The target is a DUF29 domain-containing protein from Oscillatoriophycideae, possibly a single domain of a larger chain. Its binding site combines an acidic helical stretch with a nearby loop. The binder is a 63-residue minibinder that approaches it with two helices. All structures and binding outcomes here come from computation, not measurement.

Target sequence: MGRSEKTAVKSLSLQITIHLLLYQFWTTERERNSNHWAAEMITFRVQLEDKLTTDLSKFLELELDNIYENARLIAEKKTGLKNLPIICPYSLTQILEKQWFPDTDNQ

Starting binder: MSKEEKIKALKKQMKTAAKQIKKVNEQFKNSDDEDKEKNKAEYMAQLIIIQKRFLRRLAIILS

A model of the two together, with the target as the first chain:
């Protein structure tokens, strides 16, 4: 399992996780952007599915909190939000599932 | 990294997460009764999530 493969799947997971945070928490922009964010997440998830192996999935599970911390910092910068979860609210299964999107009720 | 180094890093990661959850929970100790029960349920749910992640990641490292 090569370093470039690990970097690629980390990068795709980072993009998905950033978009999950925008979709779930950037409520003022969601009405205009949610379909766009969902379509981009599906695109990244398709690319990630194409690259994943069992070993790369294990690698991502071990890296999940590091990926999330970077996603949170980027999302905070994009949105100005200060209250994104400190603990990753998504499982790797949820990140990878092409048609799964977080619940937006009560936002 | 060796297995031992990975386990040490995992333990540190889980300890840090548990401390952060505990700190947030302590901020709500003086809330009214309805908010206390909601916050307690969320606190317990987050601890369960962290424990499940620890066990899954430990199994990966040891495999």
């Amino acid at each position: 399992m090569g370093r470039s493969e690990k970097t690629a799947v980390k990068s795709l997971s980072l993009q998905i996780t950033i978009h999950l945070l925008l979709y779930q928490f950037w409520t003022t922009e969601r009405e205009r952007n949610s379909n766009h964010w969902a379509a981009e997440m599906i695109t990244f998830r398709v690319q990630l599915e194409d690259k994943l192996t069992t070993d790369l999935s294990k690698f991502l599970e071990l890296e999940l909190d590091n990926i999330y911390e970077n996603a949170r910092l980027i999302a905070e910068k994009k949105t100005g939000l200060k209250n994104l979860p400190i603990i990753c609210p998504y499982s790797l299964t949820q990140i990878l599932e092409k048609q799964w999107f977080p619940d937006t009720d009560n936002q | 990294m060796s297995k031992e180094e990975k386990i040490k890093a995992l333990k540190k990661q889980m300890k840090t997460a548990a401390k952060q959850i505990k700190k947030v929970n302590e901020q709500f100790k003086n809330s009214d009764d309805e908010d206390k029960e909601k916050n307690k349920a969320e606190y317990m749910a987050q601890l369960i999530i962290i424990q499940k992640r620890f066990l899954r990641r430990l199994a990966i490292i040891l495999s």

The target's helical stretch runs from Lys58 to Glu69, and its loop from Ile86 to Ser91. Changes always refer to the binder, and each variant is built on the current lead, the best design so far.

Q: How does p.Arg53Lys + p.Ile60Phe change predicted affinity for the target?

A: It lowers it sharply, leaving no reliable pose. On the binder's second helix, Arg53 hydrogen-bonds to the backbone of target Cys88 and Tyr90, while Ile60 rests against target Lys58, Glu61 and Leu62. Lysine lacks arginine's broad hydrogen-bonding head, and phenylalanine adds bulk. Either could be responsible.

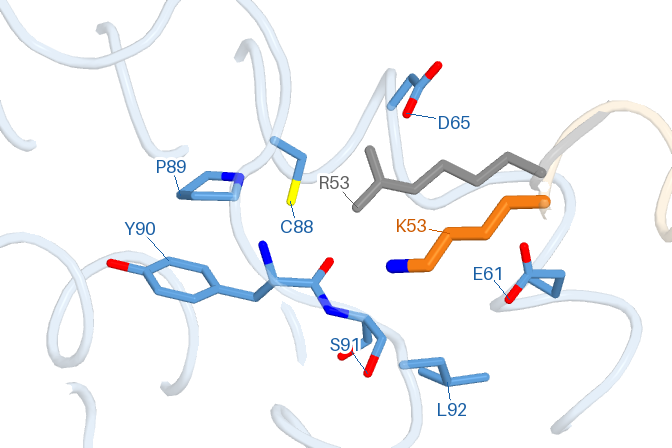
p.Arg53Lys overlaid on the earlier pose near target Cys88 and Tyr90, with the old side chain gray, the new one orange and target residues blue. In every panel, a dashed line is a polar contact in that particular model; the discussion ignores those that don't recur across predictions.

Q: Were the binder to carry p.Gln13Glu + p.Ala17Gly + p.Arg53Leu, how would it fare?

A: It is predicted to bind worse, and in a different pose. First-helix residue 13 leaves target Asp65, possibly repelled, for Pro85, Ile86 and Ile87. Gly17 loses alanine's faint touch on target Ile87. Leu53 lies against that isoleucine but cannot reproduce arginine's hydrogen bonds.

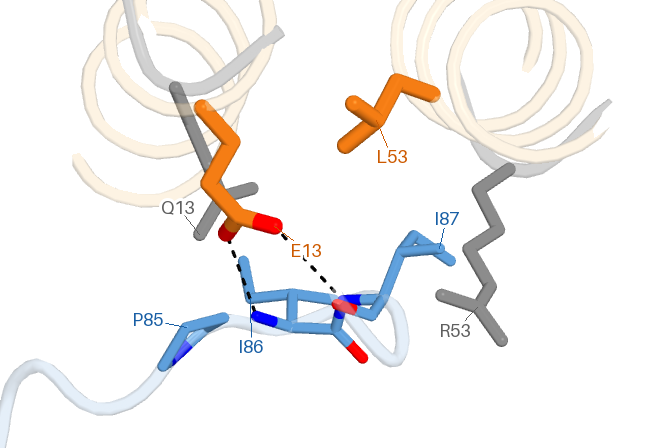
p.Gln13Glu and p.Arg53Leu near target Pro85, Ile86 and Ile87, with the old binder overlaid on the new pose.

Q: Is p.Ala17Leu + p.Arg53Ala neutral for binding?

A: No, it is predicted to be very detrimental, with no dependable placement. Alanine gives up Arg53's bonds to the target loop, and Leu17 might crowd target Ile87.

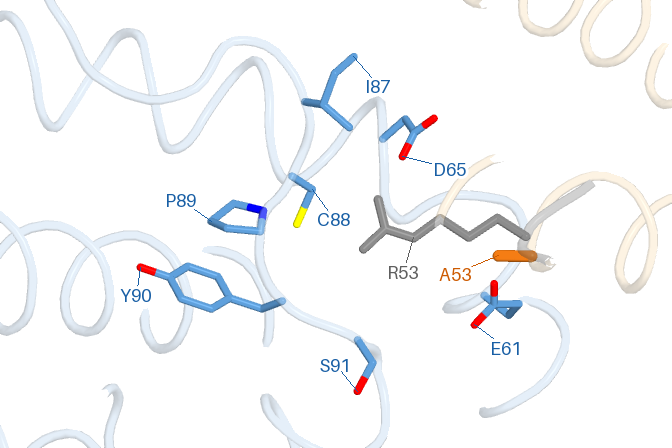
p.Arg53Ala overlaid on the earlier pose near target Ile87, Cys88 and Tyr90.

Q: Would p.Arg57Glu + p.Ser63Tyr be expected to raise or lower binding?

A: Lower it greatly, with no convincing complex predicted. Second-helix Arg57 forms salt bridges with target Glu61 and Asp65, so glutamate there plausibly turns attraction into repulsion. Terminal Ser63 only grazes target Lys58, but an effect of tyrosine cannot be excluded.

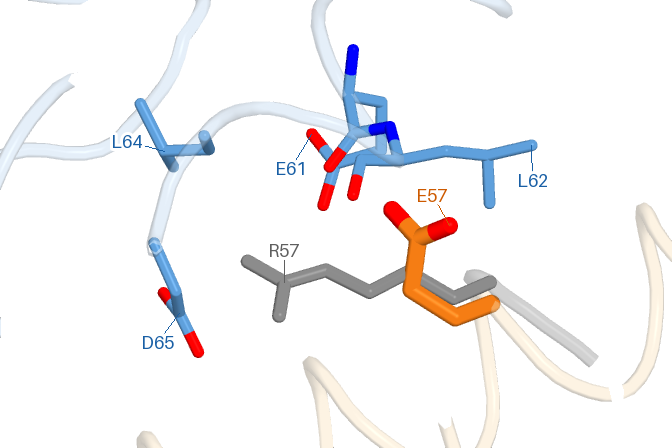
p.Arg57Glu overlaid on the earlier pose near target Glu61 and Asp65.

Q: Is p.Arg53Asn an improvement or a regression?

A: A large predicted regression, again without a trustworthy pose. This change isolates position 53. Asparagine can donate hydrogen bonds, but it is short and uncharged, and probably cannot reach the backbone of target Cys88 and Tyr90 as arginine does.

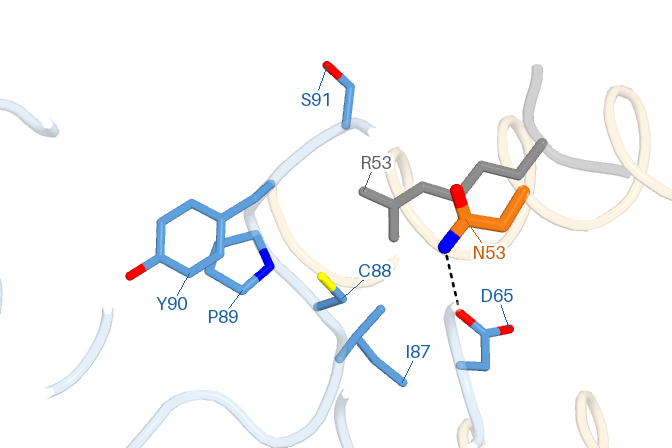
p.Arg53Asn near target Cys88, Pro89 and Tyr90.

Q: Suppose p.Lys19Arg + p.Phe28Ile + p.Arg56Leu were introduced. What would happen to binding?

A: It is predicted to improve, making this the current lead. First-helix positions 19 and 28 make no lasting target contact before or after. On the second helix, Leu56 still leans on target Glu61 but gives up arginine's salt bridge. That bridge appears dispensable, though the contacts don't explain the gain.

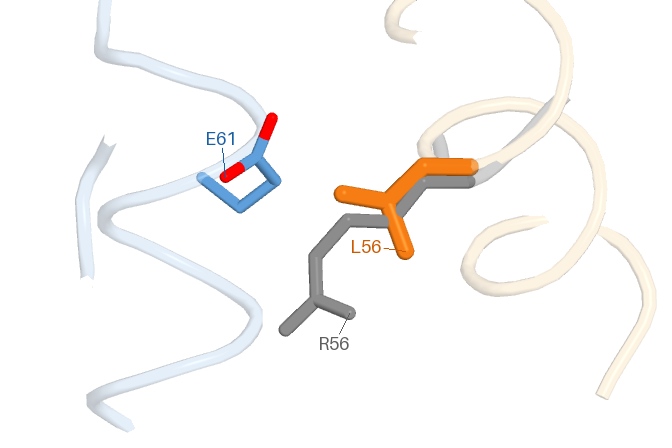
p.Arg56Leu beside target Glu61.

Q: How does p.Gln13Leu + p.Ala17Thr + p.Asn25Thr affect predicted affinity?

A: It falls steeply, and the pose becomes uncertain. Among these first-helix residues, Gln13 lies against target Asp65, Ala17 brushes Ile87 and Asn25 has no stable contact. Leucine may suit the acidic surface poorly, and threonines are less favorable in helices, but the effects cannot be separated.

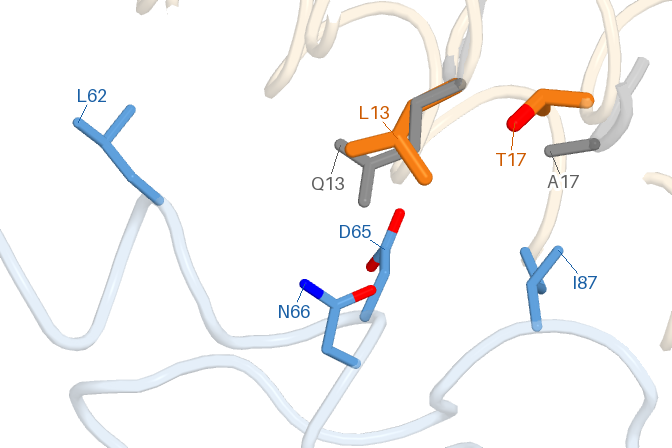
p.Gln13Leu and p.Ala17Thr overlaid on the earlier pose near target Asp65 and Ile87.

Q: How would a binder carrying p.Ile50Ala + p.Arg53Ile fare against the current lead?

A: It is expected to bind far worse, with no well-defined pose. Alanine trims the second-helix side chain that meets target Ile87, and Ile53 cannot hydrogen-bond as arginine does. Both ways of holding the loop probably suffer.

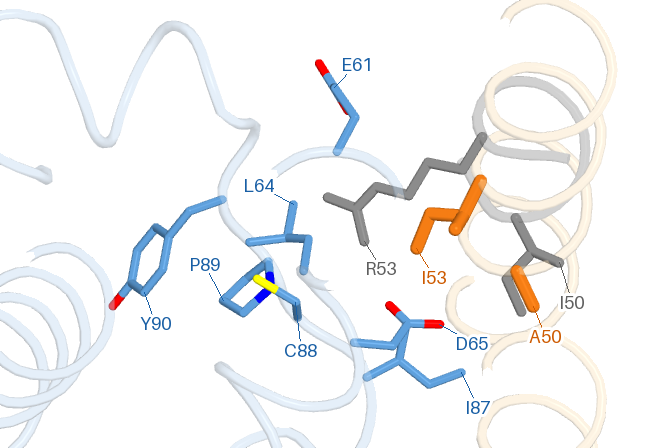
p.Ile50Ala and p.Arg53Ile near target Ile87, Cys88 and Tyr90.

Q: Is p.Ile21Trp neutral as far as binding goes?

A: No, it is detrimental in the prediction. First-helix Ile21 sits against target Ile87, whereas tryptophan only skims it. The large, flat ring apparently fits less well than a compact branched chain.

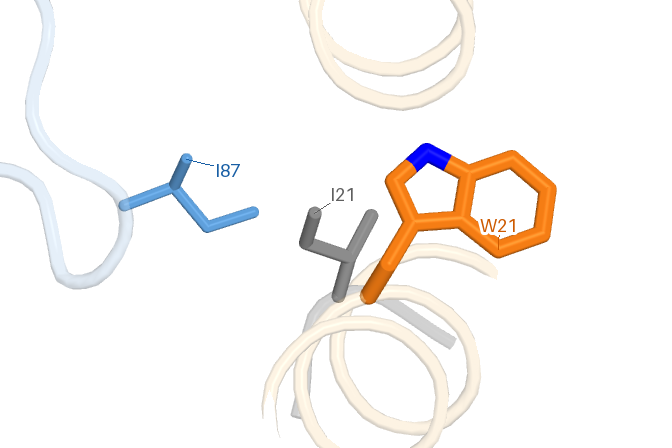
p.Ile21Trp beside target Ile87.

Q: Would p.Gln20Leu be expected to raise or lower binding?

A: Raise it, according to the prediction, so it joins the current lead. First-helix Gln20 rests on target Ile86, while leucine lightly touches Asp65, Glu69 and Ile86. Binder Ile21 leaves target Ile87, but Lys12 gains a salt bridge to target Glu63, Gln13 bonds to the backbone of Leu62, and Thr16 meets Asp65. The benefit seems to come from reseating the first helix.

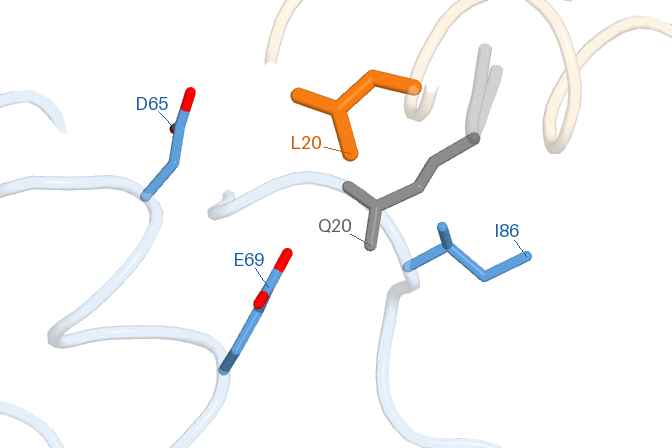
p.Gln20Leu near target Asp65, Glu69 and Ile86, with the old binder overlaid on the new pose.

Q: For binding, is p.Lys12Phe + p.Arg53Ala an improvement or a regression?

A: A predicted regression. Phe12 trades the salt bridge with target Glu63 for contact with Asn66. Ala53 loses the loop hydrogen bonds and a contact with target Leu64. Binder Ile49 settles against target Ile87, apparently without making up the difference.

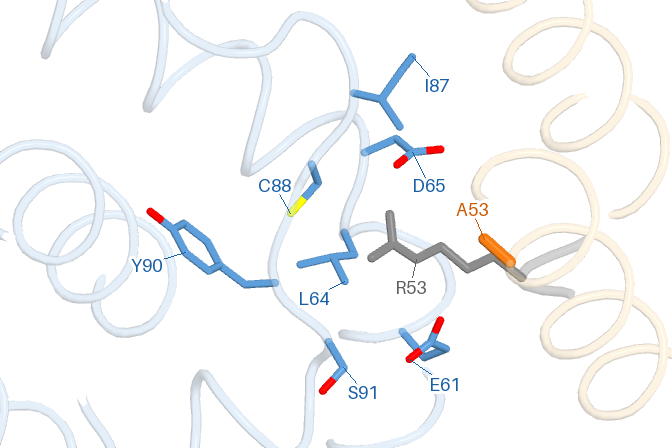
p.Arg53Ala near target Leu64, Cys88 and Tyr90.

Q: Suppose p.Gln13Asn + p.Ile49Met + p.Ile60Leu were introduced. What would binding do?

A: Little change is predicted, and the current lead stays. The shorter Asn13 loses the bond to target Leu62, and Leu60 keeps only target Glu61. Meanwhile, second-helix Met49 engages target Ile87 more fully, and binder Lys23 pairs with target Glu69. Gains and losses may cancel.

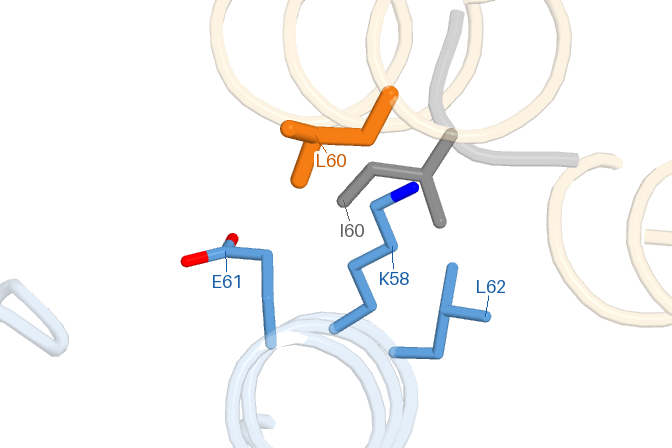
p.Ile60Leu near target Lys58, Glu61 and Leu62.

Q: How does p.Arg19Ala + p.Gln46Glu + p.Arg57Gly change predicted affinity?

A: It stays about level, so these changes are not kept. Ala19 loses a salt bridge that Arg19 by now makes with target Glu69, and second-helix residue 46 stays against target Ile87. Gly57 gives up arginine's salt bridges and backbone hydrogen bond, and binder Gln13 and Thr16 also loosen. New contacts from binder Lys23 to target Glu69 and binder Ile49 to target Ile87 may compensate. Removing Arg57's charge is thus tolerable in this setting.

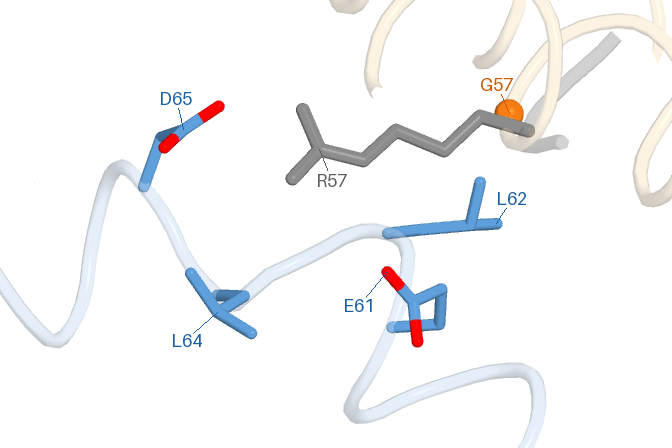
p.Arg57Gly near target Glu61, Leu62 and Asp65.

Q: Were the binder to carry p.Leu20Tyr, how would it fare?

A: Worse than the current lead, by prediction. Tyrosine lies against target Ile86 and Ile87, and binder Ile21 returns to Ile87. However, the contacts that binder Lys12, Gln13 and Thr16 gained with leucine disappear. Fuller local packing seems to cost the helix its better seating.

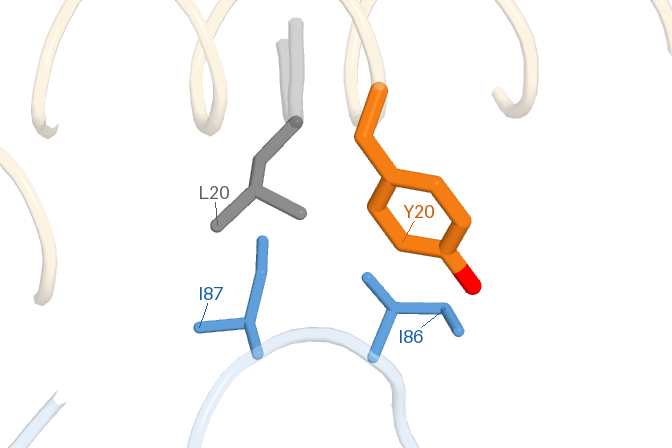
p.Leu20Tyr near target Ile86 and Ile87, with the old binder overlaid on the new pose.

Q: Is p.Thr16Asn + p.Arg19Trp neutral for binding?

A: No, it is predicted to be beneficial, and becomes the current lead. On the first helix, Asn16 keeps threonine's contact with target Asp65 and adds a hydrogen bond, for which its amide is well suited. Trp19 replaces the salt bridge to target Glu69 with packing against it. Binder Ile49 gains target Ile87, while Arg53 leaves target Leu64. Either change, or both, could supply the gain.

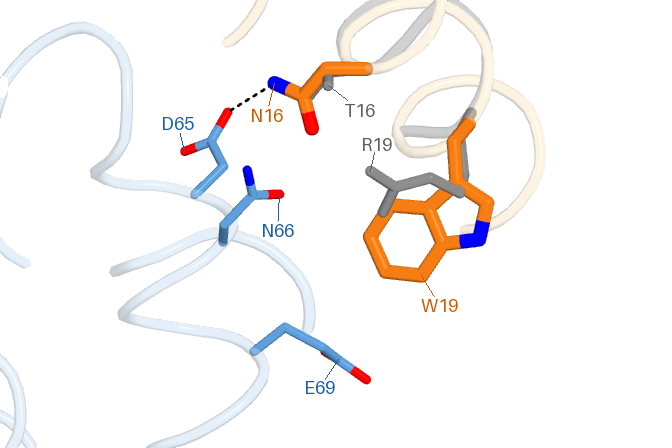
p.Thr16Asn and p.Arg19Trp near target Asp65, Asn66 and Glu69.

Q: Would p.Leu20Gly + p.Gln27Val + p.Ile60Leu be expected to raise or lower binding?

A: Lower it by a wide predicted margin. Gly20 loses leucine's packing, now against target Asp65 and Ile87, while first-helix Val27 lets go of target Ile86 and Leu60 of Leu62. The polar links from binder Lys12, Gln13 and Asn16 vanish, despite new packing by Ile21 and Arg53. Leu60 appeared earlier in a neutral variant, so suspicion falls mainly on the first-helix changes.

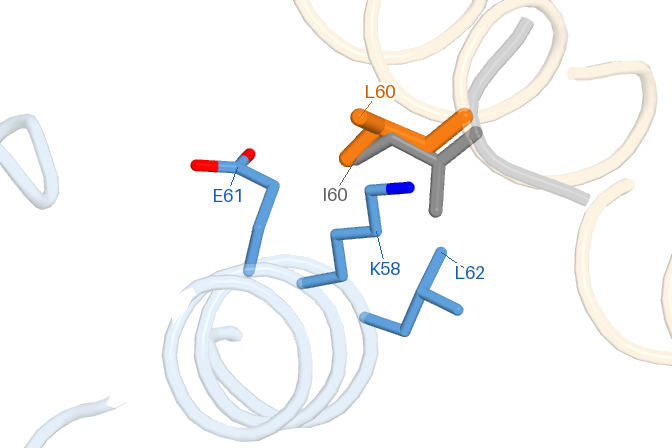
p.Ile60Leu near target Lys58, Glu61 and Leu62.

The best design carries p.Thr16Asn + p.Lys19Trp + p.Gln20Leu + p.Phe28Ile + p.Arg56Leu. It has a confidently modelled interface and is predicted to bind far better than the starting binder.

Final binder: MSKEEKIKALKKQMKNAAWLIKKVNEQIKNSDDEDKEKNKAEYMAQLIIIQKRFLLRLAIILS

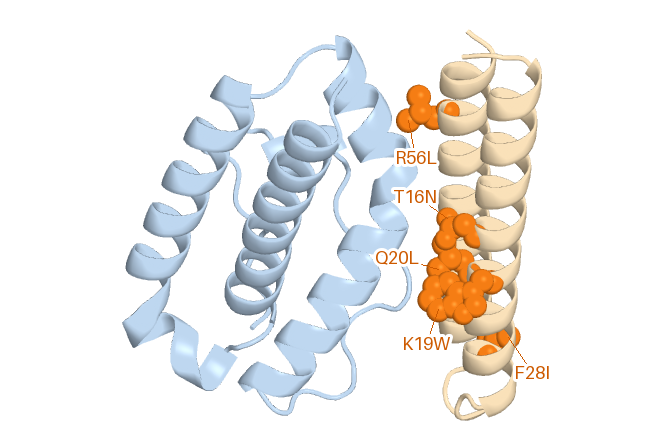
The final complex, with the target pale blue, the binder pale orange and side chains that differ from the start as orange spheres.

The predictions most clearly favor arginine at binder position 53, reaching the backbone of target Cys88 and Tyr90. Every variant replacing it scores a predicted loss. Around target Ile87, the favored design gathers aliphatic side chains at binder positions 20, 24, 49 and 50, with Gln46 alongside and Lys23 and Gln27 against target Ile86. Leucine at 20 outperforms glutamine and tyrosine, apparently by positioning the first helix.

Along the target's acidic stretch, the predictions favor a positive charge at binder position 12 for Glu63, amides at 13 and 16 for Leu62's backbone and Asp65, and tryptophan at 19 for Glu69, although none is tested alone. Binder Leu56, Arg57, Ile60 and Ile61 cover target Lys58 to Leu62, where individual salt bridges appear negotiable. The predictions argue against replacing Arg53, against tyrosine at 20 or tryptophan at 21 and, less certainly, against glycine at 20 or acidic side chains facing target Glu61 and Asp65.